The target is an SHSP domain-containing protein from the Parcubacteria group.

Target sequence, possibly one domain of the protein: MPDYSLEFLRPESHSEIPWLTRSDEGELAVDVYETDKAIFVKTAIAGVKPENLSLSLTHDMLTIKGKRYDEETEKRNYLCQECHWGAFSRTIILPAEINVTKAEAIFRGGILSIKLPKTKGGNIKLKVEED

Starting minibinder: PPKRVEDLTPEERELFREFRELTRVSRRYGERYAGYFLLPEEAERKYGPPPSSLEEARRILEEIKRELAQ

Predicted structure:
Amino acid sequence: MPDYSLEFLRPESHSEIPWLTRSDEGELAVDVYETDKAIFVKTAIAGVKPENLSLSLTHDMLTIKGKRYDEETEKRNYLCQECHWGAFSRTIILPAEINVTKAEAIFRGGILSIKLPKTKGGNIKLKVEED
Amino acid sequence: PPKRVEDLTPEERELFREFRELTRVSRRYGERYAGYFLLPEEAERKYGPPPSSLEEARRILEEIKRELAQ
């Protein structure tokens, strides 16, 4: 698809896209995709209890907040620390307006799956009236 | 604080919607420039200063569209 090759031609060598070989700490990695009728957001948030997970939604934005506990309290010398522990937040500007009242979220097996139906109108029939 | 689309002027809203459409082709360009409208503090922290004016923002939008048309 030549119209979409621009992602390979980005001016900077390292992407701000979370799916690329990033090892940056702090920001929750997410997948966002859509169909004609809905926007979907999926993320793996292992180690997060449902009571420590908060979702906030407007017609245009989704915010995911949570806290991942590290329950160990012993002193330690880190040789490698790449996991994010503590509070996290991710705000996503959605590609289309969504119907907030029809949004659904399922948290299962450490995976959060969110379905956001779009507010696109239904079919519109043209009525032609004669004199 | 985050803004709502209803808080934008008509000109701002038009530009926001065009940049939001770009998220389907390039998340980097779409989220960055749409973000300056609704999440100005977060977008500036993440991507640097916003366009200096709506005129500059529109010029940037047209340049991106031209690149996409190839």

All structures and outcomes here are computed predictions, and none has been tested by experiment.

## Lysine and tryptophan in helix 3

What do E42K and Y47W do to the starting binder? The variant ranks worse and cannot be placed reliably on the target. E42 only grazes the target's T91, and Y47 has no consistent contact, so lost interactions explain little. The reversed charge or the larger ring could be responsible.

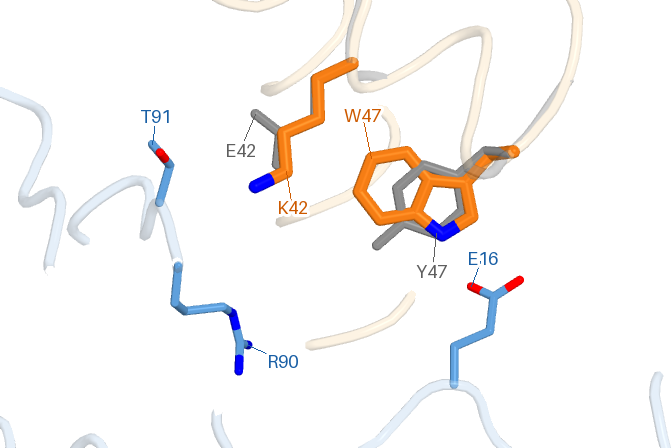
E42K and Y47W on the earlier pose near target E16, R90 and T91, with old side chains gray, new ones orange and target residues blue. Each close-up shows one of several predicted models, with close polar atoms joined by dashes; the discussion ignores those that don't recur across predictions.

## Rings at positions 20 and 34

How does the binder respond to R20W with A34H? It ranks lower, and its binding mode becomes uncertain. R20, in helix 1, forms a salt bridge with the target's D60 and rests against L94 and P95, while A34, in helix 2, meets target I93. Tryptophan cannot make that salt bridge, and histidine may crowd I93.

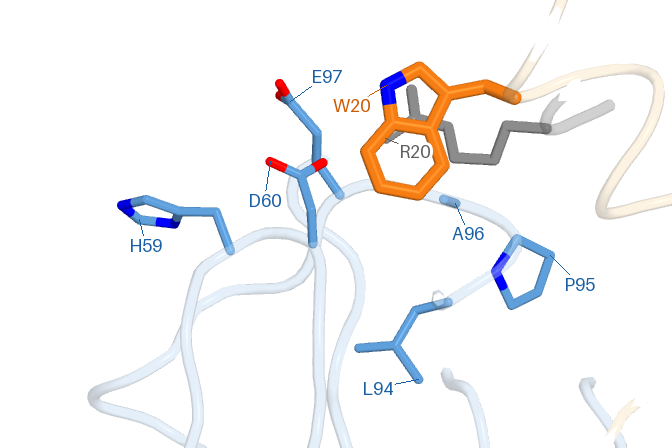
R20W on the earlier pose, with target D60, L94 and P95.

## Leucine for glycine

What about G35L, in helix 2? It is predicted to be beneficial, giving a new best design so far. Glycine scarcely reaches the target's I93, whereas leucine lies against both T91 and I93, probably burying more of this strand's nonpolar surface. The binder also repositions: its P2 meets target M61, and its R27 gains contact with V32 and a hydrogen bond to the I93 backbone, although its L39 leaves I93.

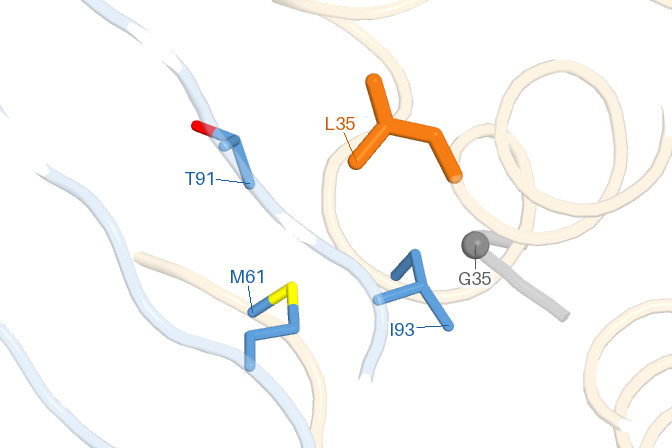
G35L beside target M61, T91 and I93.

## Lysine at position 29

How does Y29K fare on top of G35L? It ranks far worse, with no dependable docking arrangement. Y29, in helix 2, only brushes the target's E7, F8 and R10, and such faint contacts do not explain so large a drop.

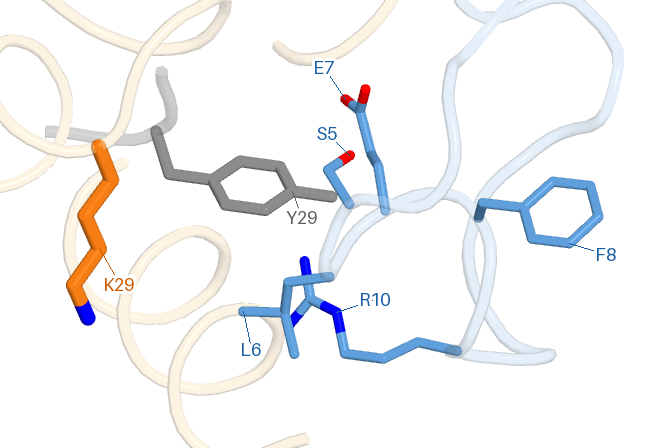
Y29K on the earlier pose, near target E7, F8 and R10.

## Two acidic side chains

What happens with R17E and L39D? The variant ranks far higher, and both mutations are carried forward. Position 17, in helix 1, has no regular target contact before or after, and loop position 39 touches the target's M61 as either residue. Binder R20 adds packing with target D60 and A96, and trades its packing with L94 for a hydrogen bond to that residue's backbone. Meanwhile, binder L38 leaves M61, and E42 loses a hydrogen bond to T91. A better-seated R20 or the more negative charge may help, but neither mutation can be credited alone.

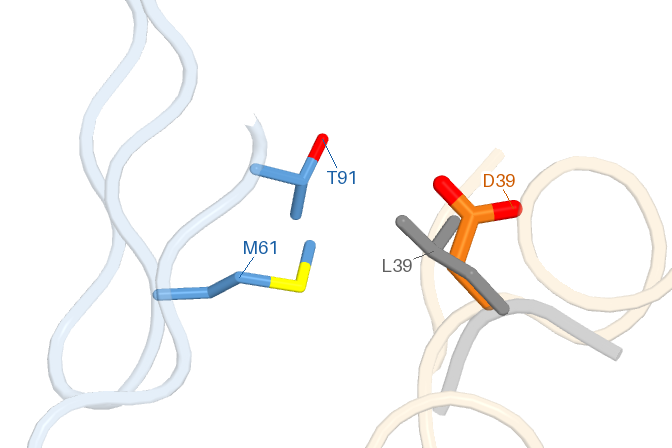
L39D with target M61 and T91.

## Leucine at position 42

What is the effect of E42L, in helix 3? It ranks below the best design so far. Glutamate skims the target's S89 and T91, while leucine makes fuller contact with T91. However, the binder shifts and its Y47 loses contact with target W19, which may offset the local gain.

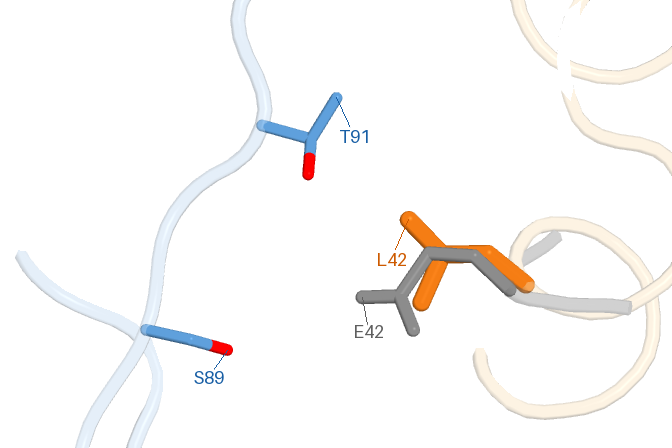
E42L next to target S89 and T91.

## A mutation in each helix

How do T23V, E31K and R45N perform together? The variant is expected to be a much weaker binder, and its placement is unresolved. T23 lightly touches the target's I93 and P95. E31 forms a salt bridge with target R90, lies against I92 and I93, and hydrogen-bonds to the I93 backbone. R45 has a hydrogen bond to target S23 and a salt bridge to E25. Putting lysine opposite R90 is a plausible cause, though losing R45 could also matter.

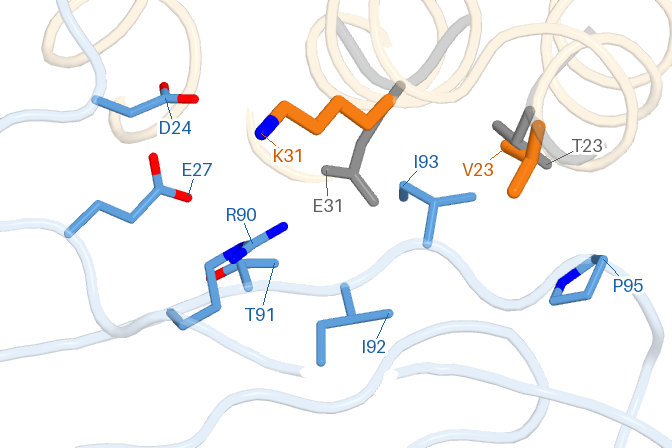
E31K and T23V on the earlier pose, with target R90, I92, I93 and P95.

## Two valines and a tyrosine

Where do F16V, D39V and K46Y leave the design? It ranks far lower, without a trustworthy model of the complex. In helix 1, F16 covers the target's I93, which the shorter valine may not reach. D39 touches target M61, and K46, in helix 3, makes a salt bridge with target E27 that tyrosine cannot replace. Any of the three could contribute.

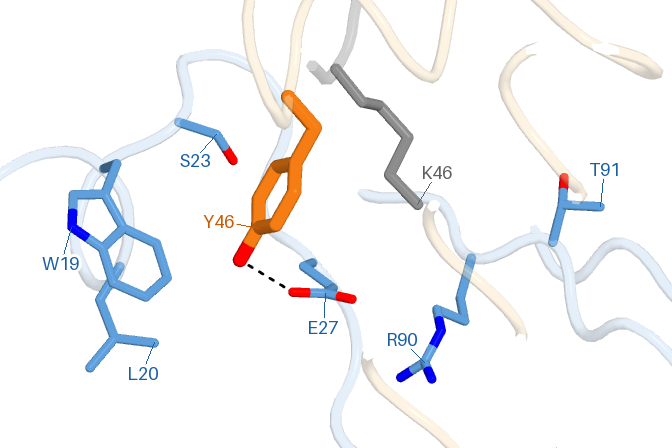
K46Y on the earlier pose, near target E27, R90 and T91.

## Asparagine at position 28

What follows from R28N, in helix 2? The mutation is predicted to be deleterious. The long arginine lies against the target's W19, whereas asparagine just grazes R90. As the binder moves, its Y47 also loses W19 and its R20 loses target A96, suggesting that the arginine's reach helps to position it.

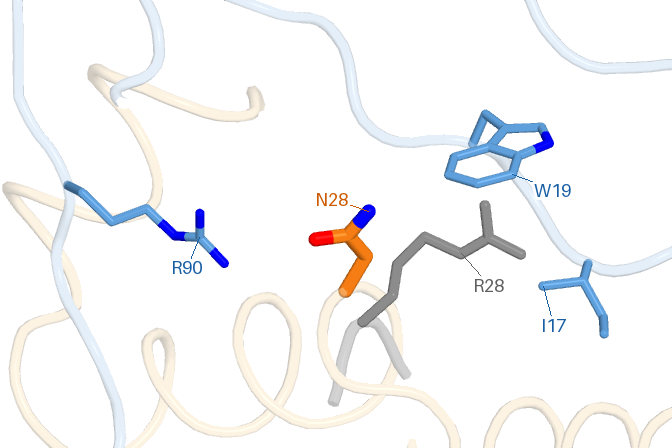
R28N with target I17, W19 and R90.

## Positions 29, 42 and 52

What if Y29K and E42L are combined with S52P? This variant ranks better and becomes the best design so far. Position 29 and loop position 52 have no lasting target contact before or after. L42 again sits against the target's T91, and binder Y47 again loses W19, but this time the shift brings binder L38 back to target M61.

Since E42L alone ranks lower on the same parent, the difference lies with Y29K, S52P or their interplay with it. Proline might stiffen the loop, though the contacts cannot show this. Y29K ranks far worse alone on an earlier parent, so context appears to matter.

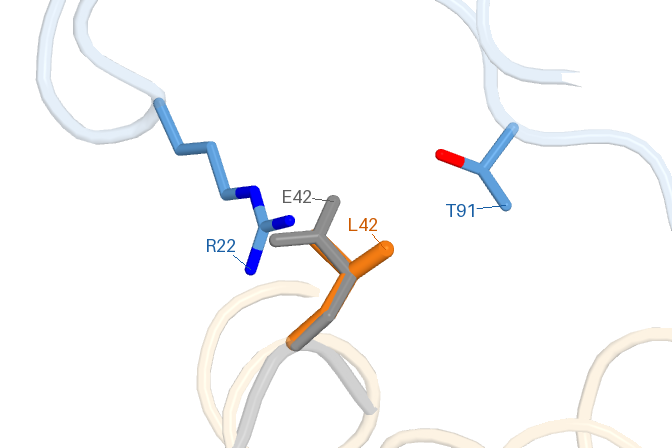
E42L near target R22 and T91, with the old binder overlaid on the new pose.

## Threonine and valine

What comes of V5T with K46V? The pair ranks worse, and the binder moves. Loop residue V5 rests against the target's D60, which threonine hardly touches. K46 has a salt bridge with target E27, despite the nearby positive R90, whereas valine only brushes R22. Both sites lose contact, so the cost may be shared.

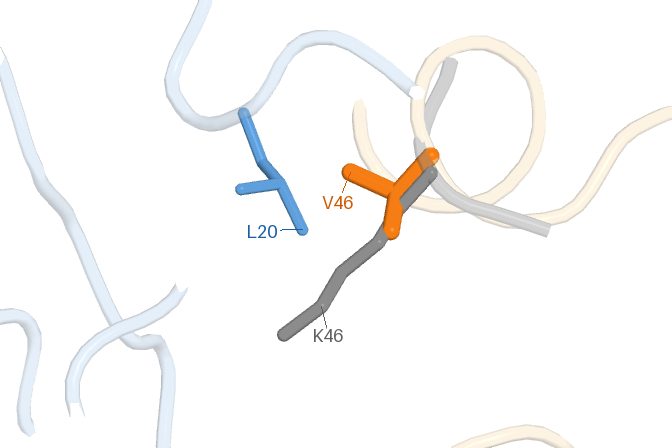
K46V near target L20, with the old binder overlaid on the new pose.

## Positions 20, 35 and 45

How does the design take R20F, L35N and R45Y? It is expected to be a far weaker binder, with no clear docking position. Phenylalanine cannot reproduce R20's salt bridge to the target's D60 or its side chain's hydrogen bonding, and asparagine puts a polar group where L35 meets target I93. R45 has no stable contact in this parent, making the first two mutations likelier causes.

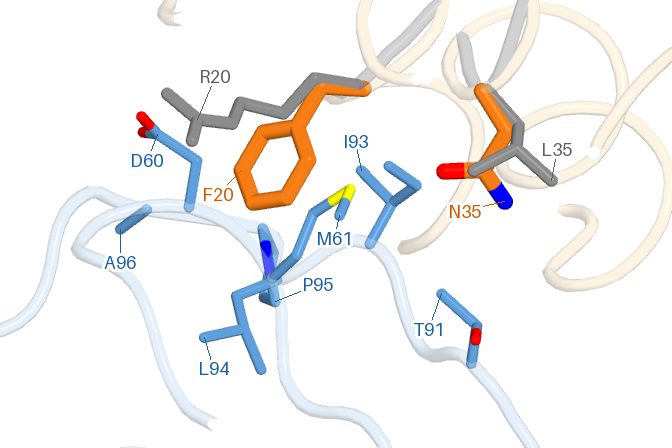
R20F and L35N on the earlier pose, with target D60, I93, L94 and P95.

## Positions 1 and 20

And P1N with R20L? The ranking is again far lower, and the bound arrangement is in doubt. P1, at the binder's tip, makes no consistent contact. R20 lies along the target's D60, P95 and A96, pairing with D60 and hydrogen-bonding to the L94 backbone. Tryptophan, phenylalanine and leucine here all accompany worse rankings, which suggests that nonpolar bulk cannot replace those interactions, although none is tried alone.

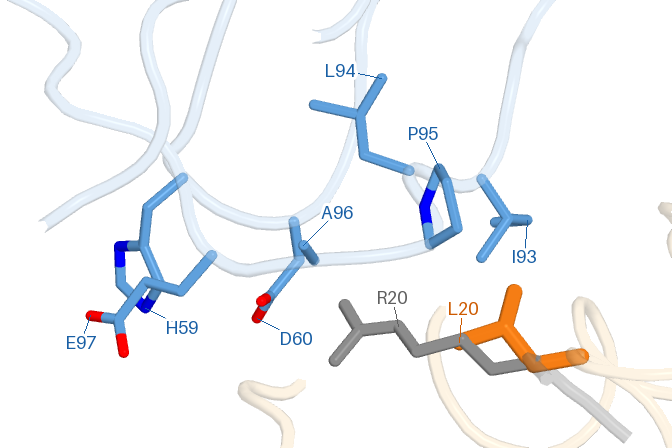
R20L among target D60, L94, P95 and A96.

## Isoleucine and leucine

What results from R27I and K46L? Together they are predicted to be strongly deleterious, and the binder shifts. In helix 2, isoleucine keeps R27's contact with the target's V32 but loses the hydrogen bond to the I93 backbone. L46 gives up the salt bridge to target E27 and finds no regular partner. Both polar links may help to hold the binder in place.

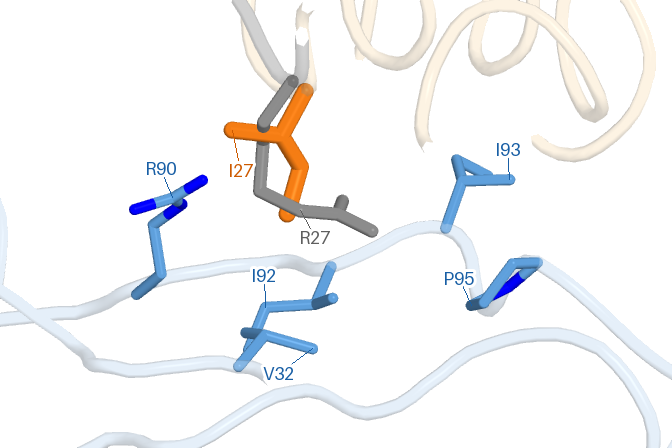
R27I with target V32, R90 and I93.

## Phenylalanine at position 34

How does A34F rank? Far worse, with no convincing placement on the target. Alanine already touches the target's I93, so a ring probably has too little room, consistent with the earlier variant containing A34H.

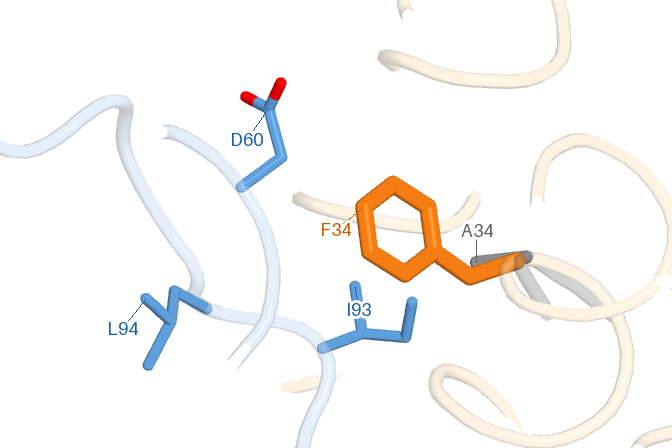
A34F on the earlier pose, beside target D60, I93 and L94.

## Alanine and glycine in helix 2

What do L35A and L38G bring? The variant ranks much lower, and its docking is uncertain. The leucines meet the target's I93 and M61, respectively. Shortening both probably strips away nonpolar packing, and glycine may also loosen the helix.

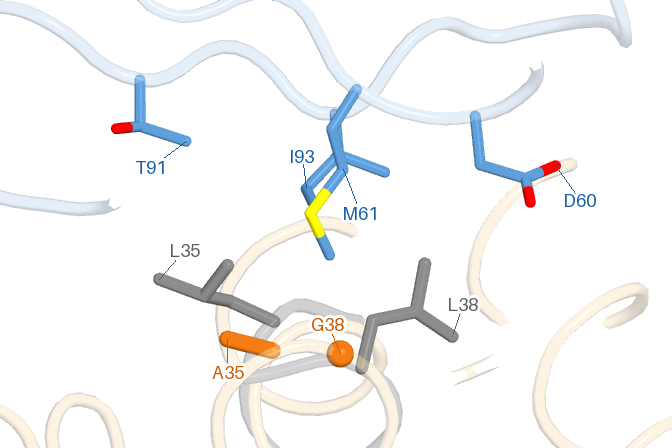
L38G and L35A on the earlier pose, with target M61, T91 and I93.

## What the predictions favor

The best design overall carries R17E, Y29K, G35L, L39D, E42L and S52P. It ranks far better than the start, and its interface is predicted with confidence.

Final sequence: PPKRVEDLTPEERELFEEFRELTRVSRRKGERYALYFLDPELAERKYGPPPPSLEEARRILEEIKRELAQ

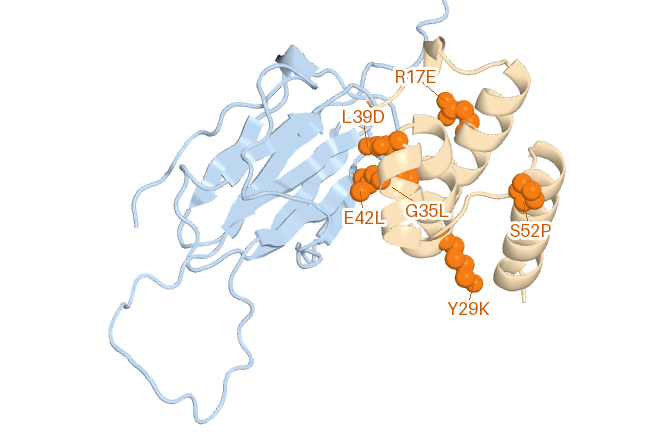
The final complex, with the target pale blue, the binder pale orange and the side chains that differ from the start as orange spheres.

The predictions favor nonpolar cover for the target's I93, supplied by binder F16, L35 and a small A34. Beside them, binder P2 and L38 meet target M61, and V5 meets D60. L42 touches target T91, but is favored only in combination.

Around this patch, the favored side chains are long and charged. Binder R20 pairs with target D60, R24 with E34, E31 with R90, and K46 with E27. Binder R20, R24, R27 and E31 also hydrogen-bond to the target's backbone from I93 to P95.

The predictions argue against a ring at binder position 34 and asparagine at 28. Less certainly, since these mutations come in groups, they disfavor uncharged replacements at 20, 27 and 46, a positive charge at 31, and smaller or polar residues at 16, 35 and 38.